Mutating a two-helix minibinder against the chemotaxis protein CheW

The target is CheW, a bacterial protein that helps link chemoreceptors to the kinase CheA. The surface in question poses a mixed chemical problem. Much of it is greasy, built from valine, isoleucine, methionine, proline and phenylalanine side chains, and that part calls for nonpolar partners. Scattered through it are charged side chains, a serine, an asparagine and exposed backbone, which need a partner of matching charge or a hydrogen bond. A binder has to cover the first kind without neglecting the second. Everything below is computed, structures and outcomes alike: a structure prediction model's view of the interface settles each verdict, and no assay is involved.

Target, CheW: MSGAEIAVASTQYLTFRLGEETFALDVAEVREILDFTTVTKVPRTPSFMRGVINLRGSVVPVMDLRLKFGMSATEQTVNSCVIVVELTIEDDQVVVGVLADAVQEVIDLEPEQVEPAPRIGTRLNMEFIVGMGKHNGGFMMILDLDKIFQSSDLATDEAA

Starting binder, 68 residues: SRIAEQAEGFLDAQLALRAEILRQGDASLETIDRLFRDARKLLYLFFGDPGAEVLEKNDREREAWRRR

Co-folded model of the target and the binder:
């Protein structure tokens, strides 16, 4: 028995939908999942900034990933969720929420089930994608949230 | 600038929510400092350079709460 088998352990992902596409996040980054309820709209902010919420005494901004990816705005439905995540940005911990049309499940993926992201894509920047996961005959795009929240990419919303 | 205007709008929304949090809960110096430090982090995250006037507004609001 070698440490290599332990180091090859699968990674857990939370899967969710944006429109017709399935996406995934590393579960280690997820703090909690909230129903998408009324979020305080923030005037004069980029369109993807849906608003802010009070999460147990902390102010958490909520981003609309659909708008960030060039899709139409997320609709509030019985399935809509806010996925609360913790990011490390320039040696600090930052808590943000991202909207999802639906949260699906937690799955385990072996390293062999994750492939490099294809060059052919929509408006998604390849740097936002860790890779493509294959599970039960379907594919999902595994997101790199740290890259998505880098300031240069956030500033481009005005062009859209 | 347009970035500065958007950063101020974001800060204003945060100020309203932070006031509610502080009125309803623990208004200790530690809590005040945490909330306004977090606001500063979020301004940099979303806007890169939010601008001196926006950052100064955040600092003035922090000091106003600390004096209460």
């Amino acid at each position: 028995m070698s440490g290599a088998e332990i180091a090859v352990a699968s990674t857990q992902y939370l899967t969710f939908r944006l429109g017709e596409e399935t996406f995934a996040l590393d579960v280690a980054e997820v703090r909690e999942i909230l129903d998408f309820t009324t979020v305080t709209k923030v005037p004069r902010t980029p369109s993807f900034m849906r608003g802010v919420i009070n999460l147990r005494g902390s102010v958490v901004p909520v981003m609309d990933l659909r708008l960030k990816f060039g899709m139409s705005a997320t609709e509030q439905t019985v399935n809509s969720c806010v996925i609360v995540v913790e990011l490390t940005i320039e040696d600090d911990q930052v808590v943000v929420g991202v909207l999802a049309d639906a949260v699906q499940e937690v799955i385990d993926l072996e390293p062999e089930q994750v492939e490099p992201a294809p060059r052919i894509g929509t408006r998604l920047n390849m740097e936002f994608i860790v890779g493509m996961g294959k599970h039960n005959g379907g594919f999902m795009m595994i997101l790199d949230l740290d890259k998505i929240f880098q300031s240069s990419d956030l500033a481009t919303d005005e062009a859209a | 600038s347009r970035i500065a205007e958007q950063a101020e709008g974001f800060l204003d929304a945060q100020l309203a929510l932070r006031a509610e949090i502080l009125r309803q809960g623990d208004a200790s110096l530690e809590t005040i400092d945490r909330l306004f430090r977090d606001a500063r982090k979020l301004l940099y995250l979303f806007f890169g350079d939010p601008g001196a006037e926006v950052l100064e507004k955040n600092d003035r609001e922090r000091e106003a709460w600390r004096r209460r």

The binder lays two helices on the target. From helix 1, Leu17 sits against the target's Val52, Ile53, Asn54 and Val59, while Phe10 covers Met49 and Pro61. From helix 2, Phe46 and Phe47 reach the greasy surface around Phe48 and Pro46, Lys41 pairs with Asp92, and Arg34 hydrogen-bonds at Gly57 and Ser58. Each mutant below is compared with the parent, meaning the best design so far.

The first mutant is p.Gln14Met, in helix 1. Gln14 makes only slight contact with the target's Val52 and Val59. The target bound by this mutant is predicted to associate far less readily than with the parent, so Gln14 stays. The model doesn't place Met14 reliably. A nonpolar side chain near two valines sounds reasonable, and the contacts don't explain the large loss.

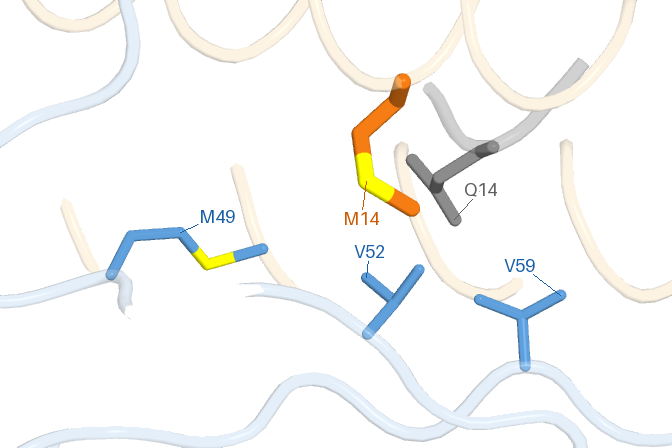
Close-up of p.Gln14Met near the target's Met49, Val52 and Val59, with the old side chain in gray, the new one in orange and the target's residues in blue. Here and below, any dashes link polar atoms that lie close in one sampled model; a bond that most other predictions lack is treated as absent in the text.

Next come p.Gly9Ala and p.Leu42His together. Gly9, in helix 1, lightly touches the target's Val42, Pro43, Arg44 and Thr45; Leu42, in helix 2, sits against Pro61. What happens to predicted binding with this pair is that it goes up, and both mutations join the parent. Ala9 now rests on Arg44. His42 keeps Pro61 and adds a side-chain hydrogen bond to the backbone of Val95, and Gln14 settles against Val59. The new polar contact probably helps, but the pair can't be split into separate credits.

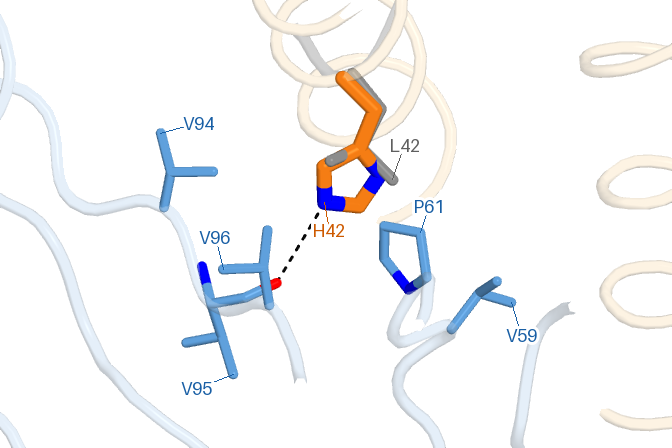
Close-up of p.Leu42His with the target's Val59, Pro61, Val94, Val95 and Val96.

The p.Leu17Tyr mutant changes the helix 1 residue that lies on the target's Val52, Ile53, Asn54 and Val59. The binder's grip on the target is thereby loosened, by the model's reckoning, and Leu17 is retained. Tyr17 still meets Val52 and Val59 but loses Ile53 and Asn54. A likely reason is that a larger ring with a polar hydroxyl suits this patch less well than a compact, nonpolar leucine.

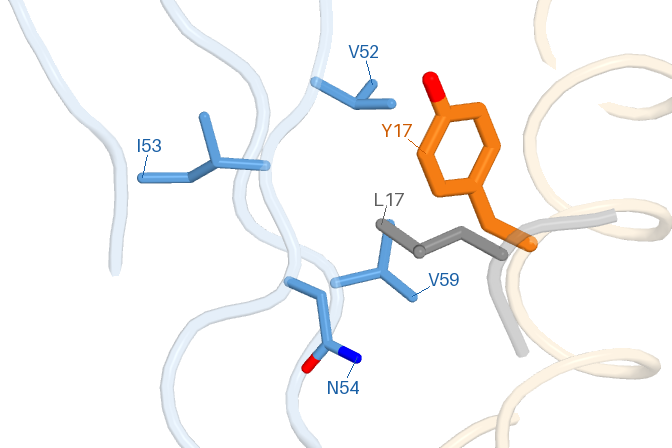
Close-up of p.Leu17Tyr with the target's Val52, Ile53, Asn54 and Val59.

Now p.Gln14Leu and p.Phe47Tyr are made together. Gln14 rests on the target's Val59, and Phe47, in helix 2, on Pro46 and Met49. Should both be made, recognition of the target is expected to deteriorate badly, so neither is kept. Leu14 actually gains Val52 alongside Val59, whereas Tyr47 is left with faint contact to Pro46 and Ala155. The weakened contact at position 47 may be the costly part, though this mutant alone can't separate the two.

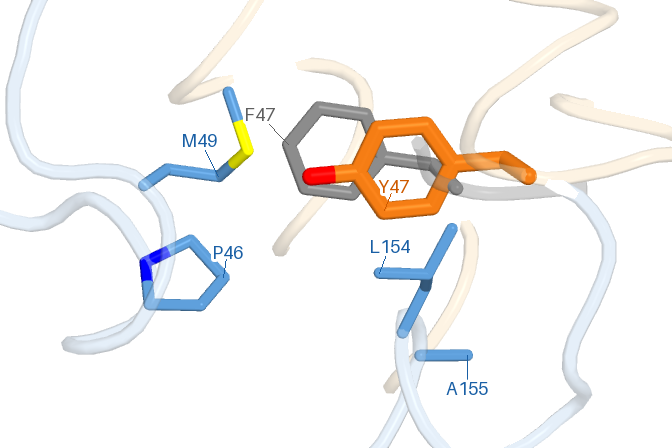
Close-up of p.Phe47Tyr with the target's Pro46, Met49, Leu154 and Ala155.

The following mutant carries p.Ile3Glu, p.Glu5Arg and p.Arg34Glu. Ile3 lies on the target's Ala155, Glu5 grazes Arg44, and Arg34 hydrogen-bonds to Ser58 and to the backbone of Gly57. Assessed for binding to the target, the triple mutant is predicted to bind less strongly than the parent, which stands. Glu3 and Glu34 hold no lasting contact, Arg5 still only grazes Arg44, and Gln6 loses Thr45. Losing the Arg34 hydrogen bonds is a plausible contributor, but three changes share the blame.

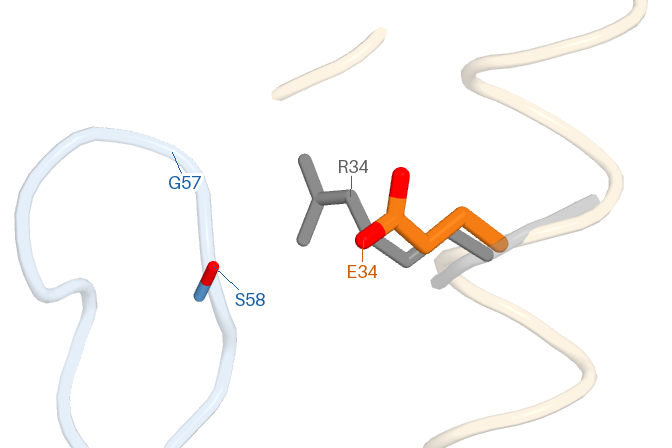
Close-up of p.Arg34Glu with the target's Gly57 and Ser58.

At position 6, in helix 1, p.Gln6Asp replaces a residue that touches the target's Arg44, Thr45 and Pro46. The target bound by this mutant is modelled as associating less readily than with the parent, and Gln6 remains. Asp6 keeps only a light touch on Arg44, and Phe47 loses Met49. The shorter side chain probably reaches less of the loop, and its charge opposite Arg44 doesn't make up for that.

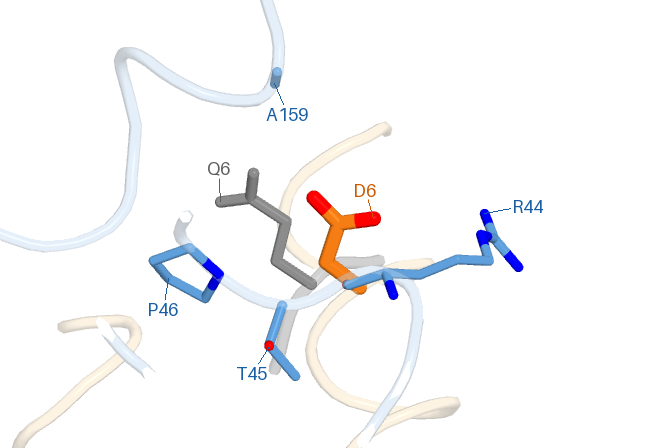
Close-up of p.Gln6Asp with the target's Arg44, Thr45, Pro46 and Ala159.

Another triple mutant combines p.Glu5Arg, p.Phe10Ser and p.Phe47Leu. Glu5 grazes the target's Arg44, Phe10 covers Met49 and Pro61, and Phe47 covers Pro46 and Met49. What happens to predicted binding with this set is that it goes down sharply, and none of it is carried forward. The model can't settle any of the three new side chains. Giving up two aromatic rings over a greasy surface is a likely cause, without showing which one matters more.

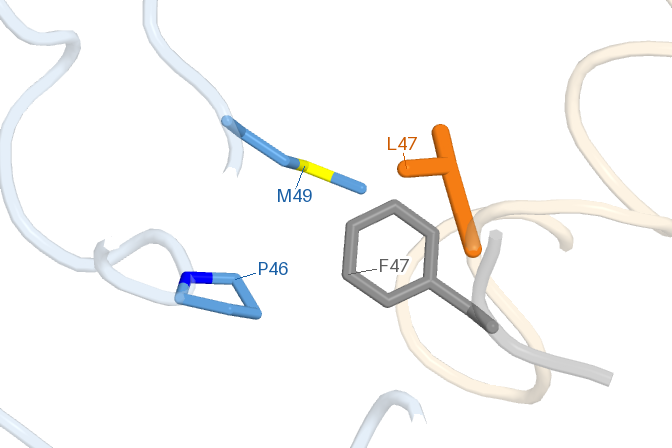
Close-up of p.Phe47Leu, laid onto the earlier design's pose, with the target's Pro46 and Met49.

Position 6 comes up again with p.Gln6Ile. In the parent, Gln6 touches the target's Arg44, Thr45 and Pro46. The binder's grip on the target is thereby tightened, according to the prediction, and Ile6 enters the parent. Ile6 keeps Thr45 and Pro46 but drops Arg44. Phe47 shifts from Pro46 to Leu154, Phe10 loses Met49, and Phe46 loses Met63. A nonpolar side chain may suit Pro46, but the contact changes as a whole don't account for the gain.

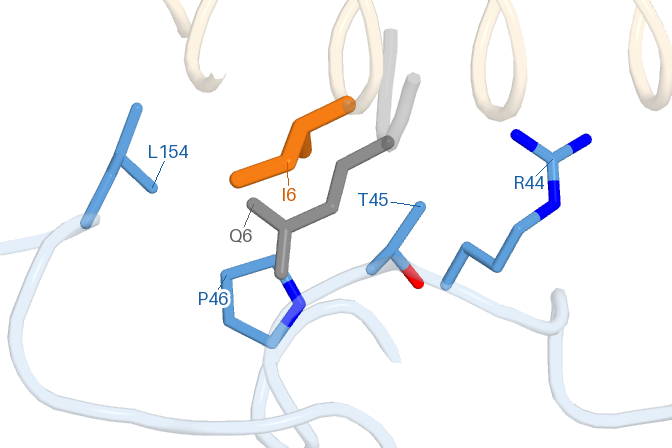
Close-up of p.Gln6Ile with the target's Arg44, Thr45, Pro46 and Leu154.

The p.Tyr44Phe mutant removes one hydroxyl from helix 2, at a residue with no lasting contact to the target. Should it be made, recognition of the target is predicted to deteriorate, so Tyr44 stays. Phe44 doesn't touch the target either, so the interface contacts offer no explanation. The lost hydroxyl might matter within the binder itself, but that is only a guess.

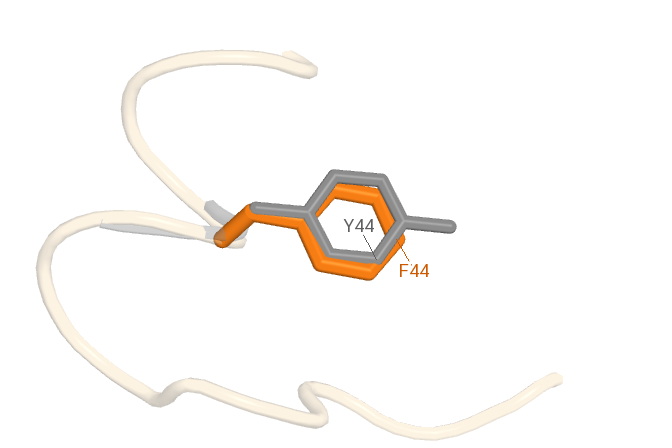
Close-up of p.Tyr44Phe, where no target residue is close enough to be drawn.

Three mutations come next: p.Arg2Asn, p.Phe10Leu and p.Leu35His. Arg2 forms a salt bridge with the target's Glu158, Phe10 rests on Pro61, and Leu35 brushes Gly57, Ser58 and Val59. Assessed for binding to the target, this mutant is predicted to bind about as strongly as the parent, which is left unchanged. Asn2 only grazes Glu158, and Leu10 lightly touches Val42, Thr45 and Val52. His35 hydrogen-bonds to the backbone of Gly57, but Arg34 gives up its own bond there. Leu45 gains Val94. Losses and gains may simply offset each other.

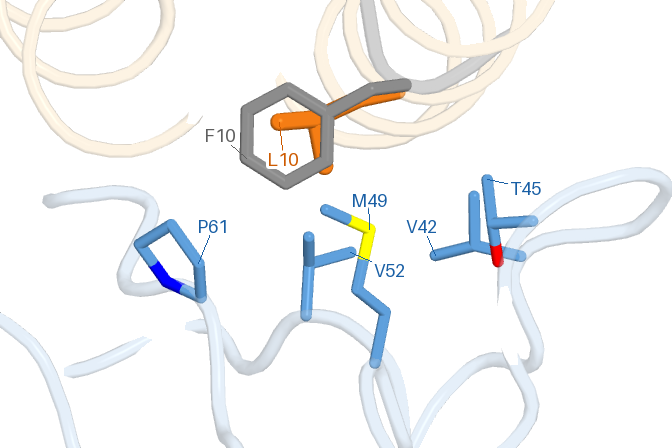
Close-up of p.Phe10Leu with the target's Val42, Thr45, Met49, Val52 and Pro61.

Now p.Phe47Tyr is made alone, in the parent that carries Ile6. Here Phe47 lies on the target's Met49 and Leu154. The target bound by this mutant is predicted to associate far less readily than with the parent, and Phe47 is kept. Tyr47 only skims Thr45 and Pro46. Phe10 picks up Val42, Thr45 and Met49, but Ala9 loses Arg44 and His42 loses its hydrogen bond to the Val95 backbone. The likely reason is that the added hydroxyl is unwelcome among nonpolar side chains.

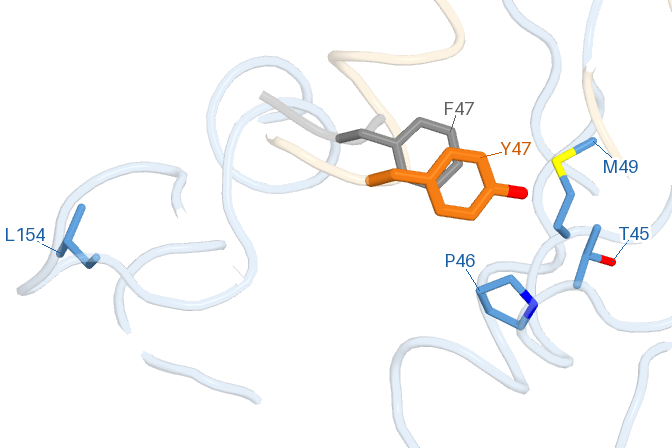
Close-up of p.Phe47Tyr with the target's Thr45, Pro46, Met49 and Leu154.

The p.Phe10Met mutant replaces the helix 1 ring that sits on the target's Pro61. What happens to predicted binding is that it goes down by a large margin, so Phe10 stays. Met10 loses Pro61 and keeps only a light touch on Thr45. A flexible chain probably covers proline less well than a flat aromatic ring does.

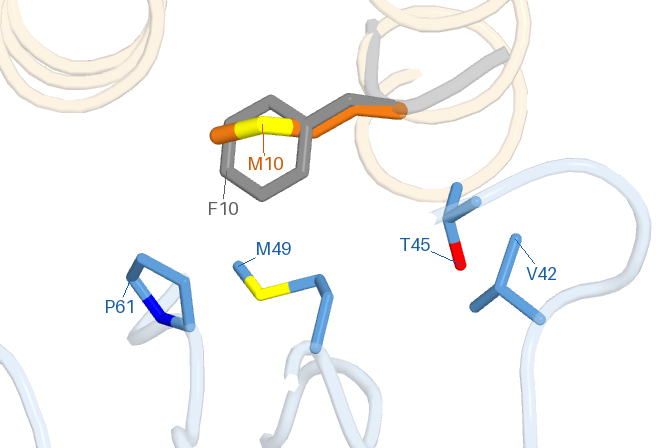
Close-up of p.Phe10Met with the target's Val42, Thr45, Met49 and Pro61.

The next mutant joins p.Phe10Asn, p.Arg34Lys and p.Phe47His. Phe10 covers the target's Pro61, Arg34 hydrogen-bonds to Ser58 and the Gly57 backbone, and Phe47 covers Met49 and Leu154. The binder's grip on the target is thereby greatly loosened in the model, and the parent is unaltered. None of the new side chains is placed reliably. Putting polar groups where two nonpolar rings sat is a reasonable suspect, though Arg34Lys can't be cleared or blamed.

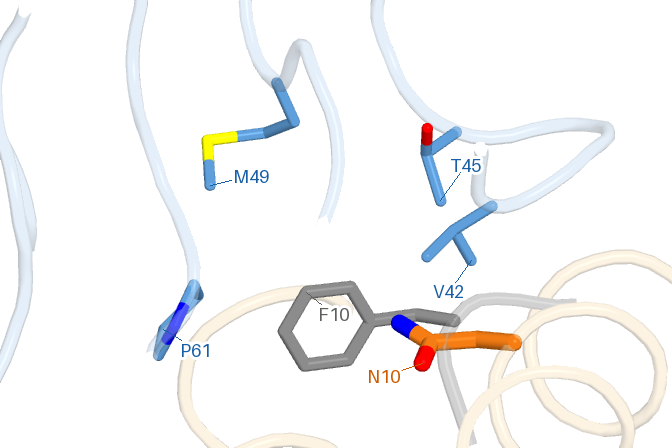
Close-up of p.Phe10Asn with the target's Val42, Thr45, Met49 and Pro61.

Then p.Glu5Asp and p.Leu17Arg are tried together. Glu5 grazes the target's Arg44, and Leu17 lies on Val52, Ile53, Asn54 and Val59. Should both be made, recognition of the target is expected to deteriorate severely, and both are dropped. The model finds no dependable position for either new side chain. A charged arginine in a mostly nonpolar patch is the likelier problem, but the pair isn't separated.

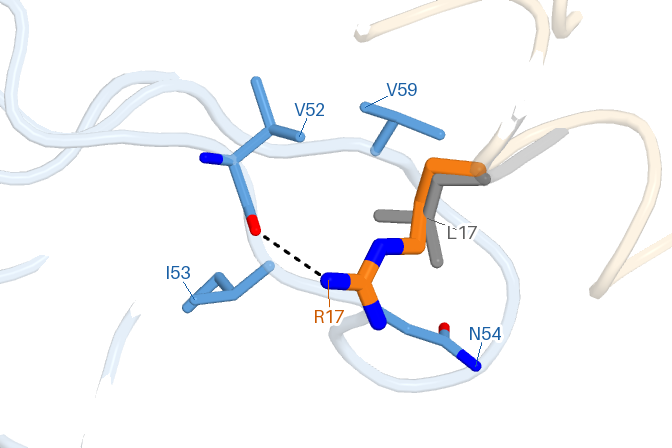
Close-up of p.Leu17Arg with the target's Val52, Ile53, Asn54 and Val59.

Another triple mutant holds p.Ile6Gln, p.Arg18Ile and p.Asp38Gln. Ile6 lies on the target's Thr45 and Pro46, Arg18 brushes Val59, and Asp38 has no lasting contact. Assessed for binding to the target, this mutant is predicted to bind more strongly than the parent, and all three changes are carried forward, which returns position 6 to glutamine. Gln6 keeps Thr45 and Pro46, Ile18 still brushes Val59, and Gln38 lightly meets Ser58 and Val59. Phe10 regains Met49, Ile21 adds Ser58 and Phe46 adds Phe48, while Lys41 and His42 lose hydrogen bonds to the backbones of Gln93 and Val95. Removing charge near Val59 may help, but the three can't be credited individually.

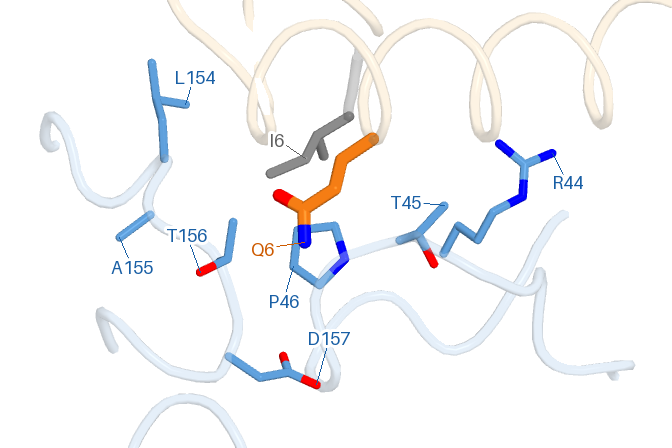
Close-up of p.Ile6Gln with the target's Arg44, Thr45, Pro46, Leu154, Ala155, Thr156 and Asp157.

The mutant p.Ile21Glu with p.Lys41Phe alters both helices. Ile21 sits on the target's Asn54, Gly57 and Ser58; Lys41 lies along Asp92 and Val94 and forms a salt bridge with Asp92. The target bound by this mutant is modelled as associating far less readily than with the parent, so both original residues stay. Neither new side chain is placed with any confidence. Phenylalanine can't replace lysine's charge opposite Asp92, which probably contributes, as may the new charge at position 21.

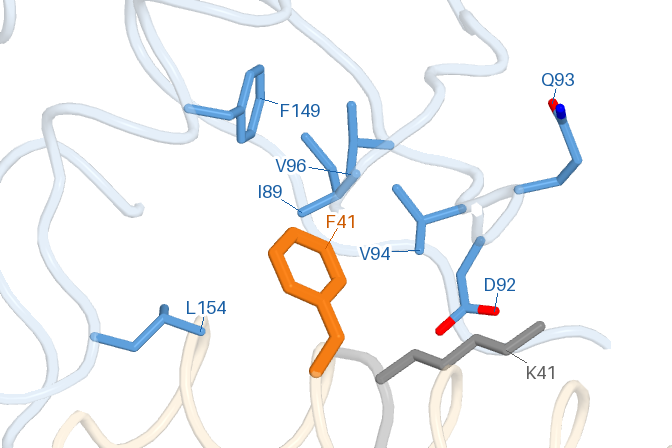
Close-up of p.Lys41Phe with the target's Ile89, Asp92, Gln93, Val94, Val96, Phe149 and Leu154.

At the start of helix 1, p.Arg2Lys changes a residue that, in the current parent, no longer holds on to the target. What happens to predicted binding is that it stays about where it was, and Arg2 is kept. Lys2 makes no lasting contact either, although Phe47 gains Ala155. One positive charge replaces another at a spot that isn't engaged, so a neutral result is unsurprising.

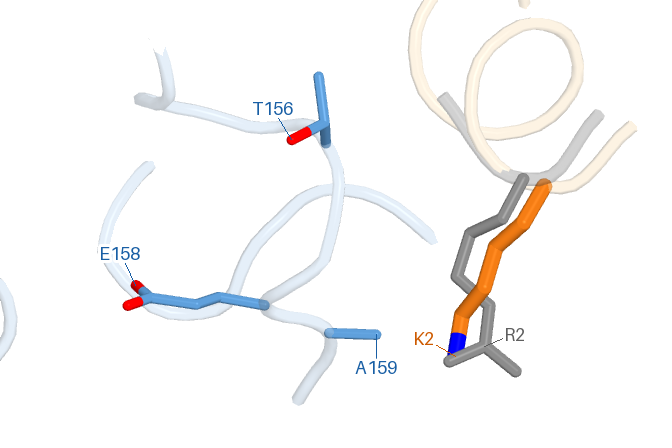
Close-up of p.Arg2Lys with the target's Thr156, Glu158 and Ala159.

Finally for this parent, p.Gln6Met is paired with p.Ala27Arg. Gln6 touches the target's Thr45 and Pro46; Ala27, in the loop between the helices, touches nothing on the target. The binder's grip on the target is thereby kept about as it was, in the prediction, and the parent stands. Met6 holds Pro46 and swaps Thr45 for Glu158, while Arg27 stays clear of the target. One contact traded for another fits a neutral result.

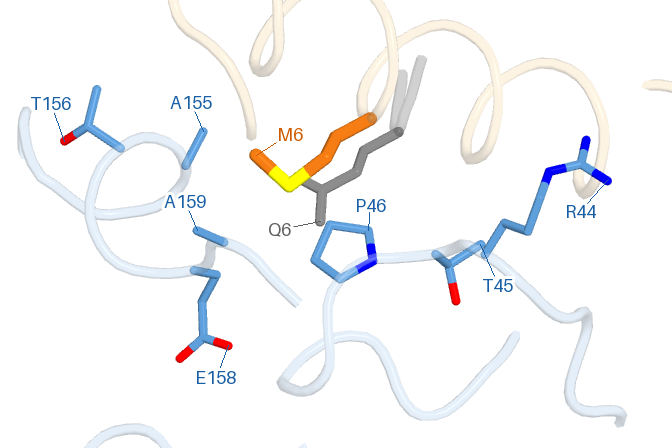
Close-up of p.Gln6Met with the target's Arg44, Thr45, Pro46, Ala155, Thr156, Glu158 and Ala159.

The overall best is therefore the mutant that brought in Gln6, Ile18 and Gln38 on top of Ala9 and His42. Position 6 ends where it began, so four residues differ from the start: Ala9, Ile18, Gln38 and His42. Its predicted binding is far better than the starting binder's.

Final binder: SRIAEQAEAFLDAQLALIAEILRQGDASLETIDRLFRQARKHLYLFFGDPGAEVLEKNDREREAWRRR

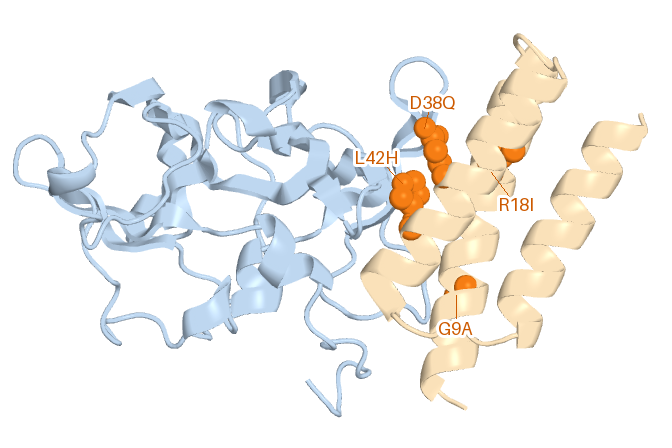
The whole final complex, with the target in pale blue, the binder in pale orange and the side chains that differ from the start as orange spheres.

What this target wants, as far as the predictions favor anything, is a nonpolar core with a few well-placed polar contacts. Position 47 is the clearest case: keep phenylalanine against Pro46 and Met49, since tyrosine alone costs a great deal, and leucine and histidine appear only in mutants that lose badly. Position 17 favors leucine over the Val52 to Val59 patch; tyrosine is worse, and arginine fails in company with another change. Position 10 favors phenylalanine over methionine, although leucine passes without harm as part of a triple mutant.

Around this core, Lys41 opposite Asp92, Arg34 at Gly57 and Ser58, and Ile21 beside them are worth keeping, but the evidence for each comes from combined mutations. Position 6 accepts glutamine, isoleucine and probably methionine near Pro46, but not aspartate. Histidine at 42 and alanine at 9 arrive together in a gain, as do isoleucine at 18 and glutamine at 38, so their separate worth is open. Position 2 looks tolerant. Avoid putting polar or charged groups into the greasy patches, and leave Gln14 and Tyr44 alone: changing Gln14 to methionine or Tyr44 to phenylalanine is predicted to hurt, for reasons the contacts don't reveal.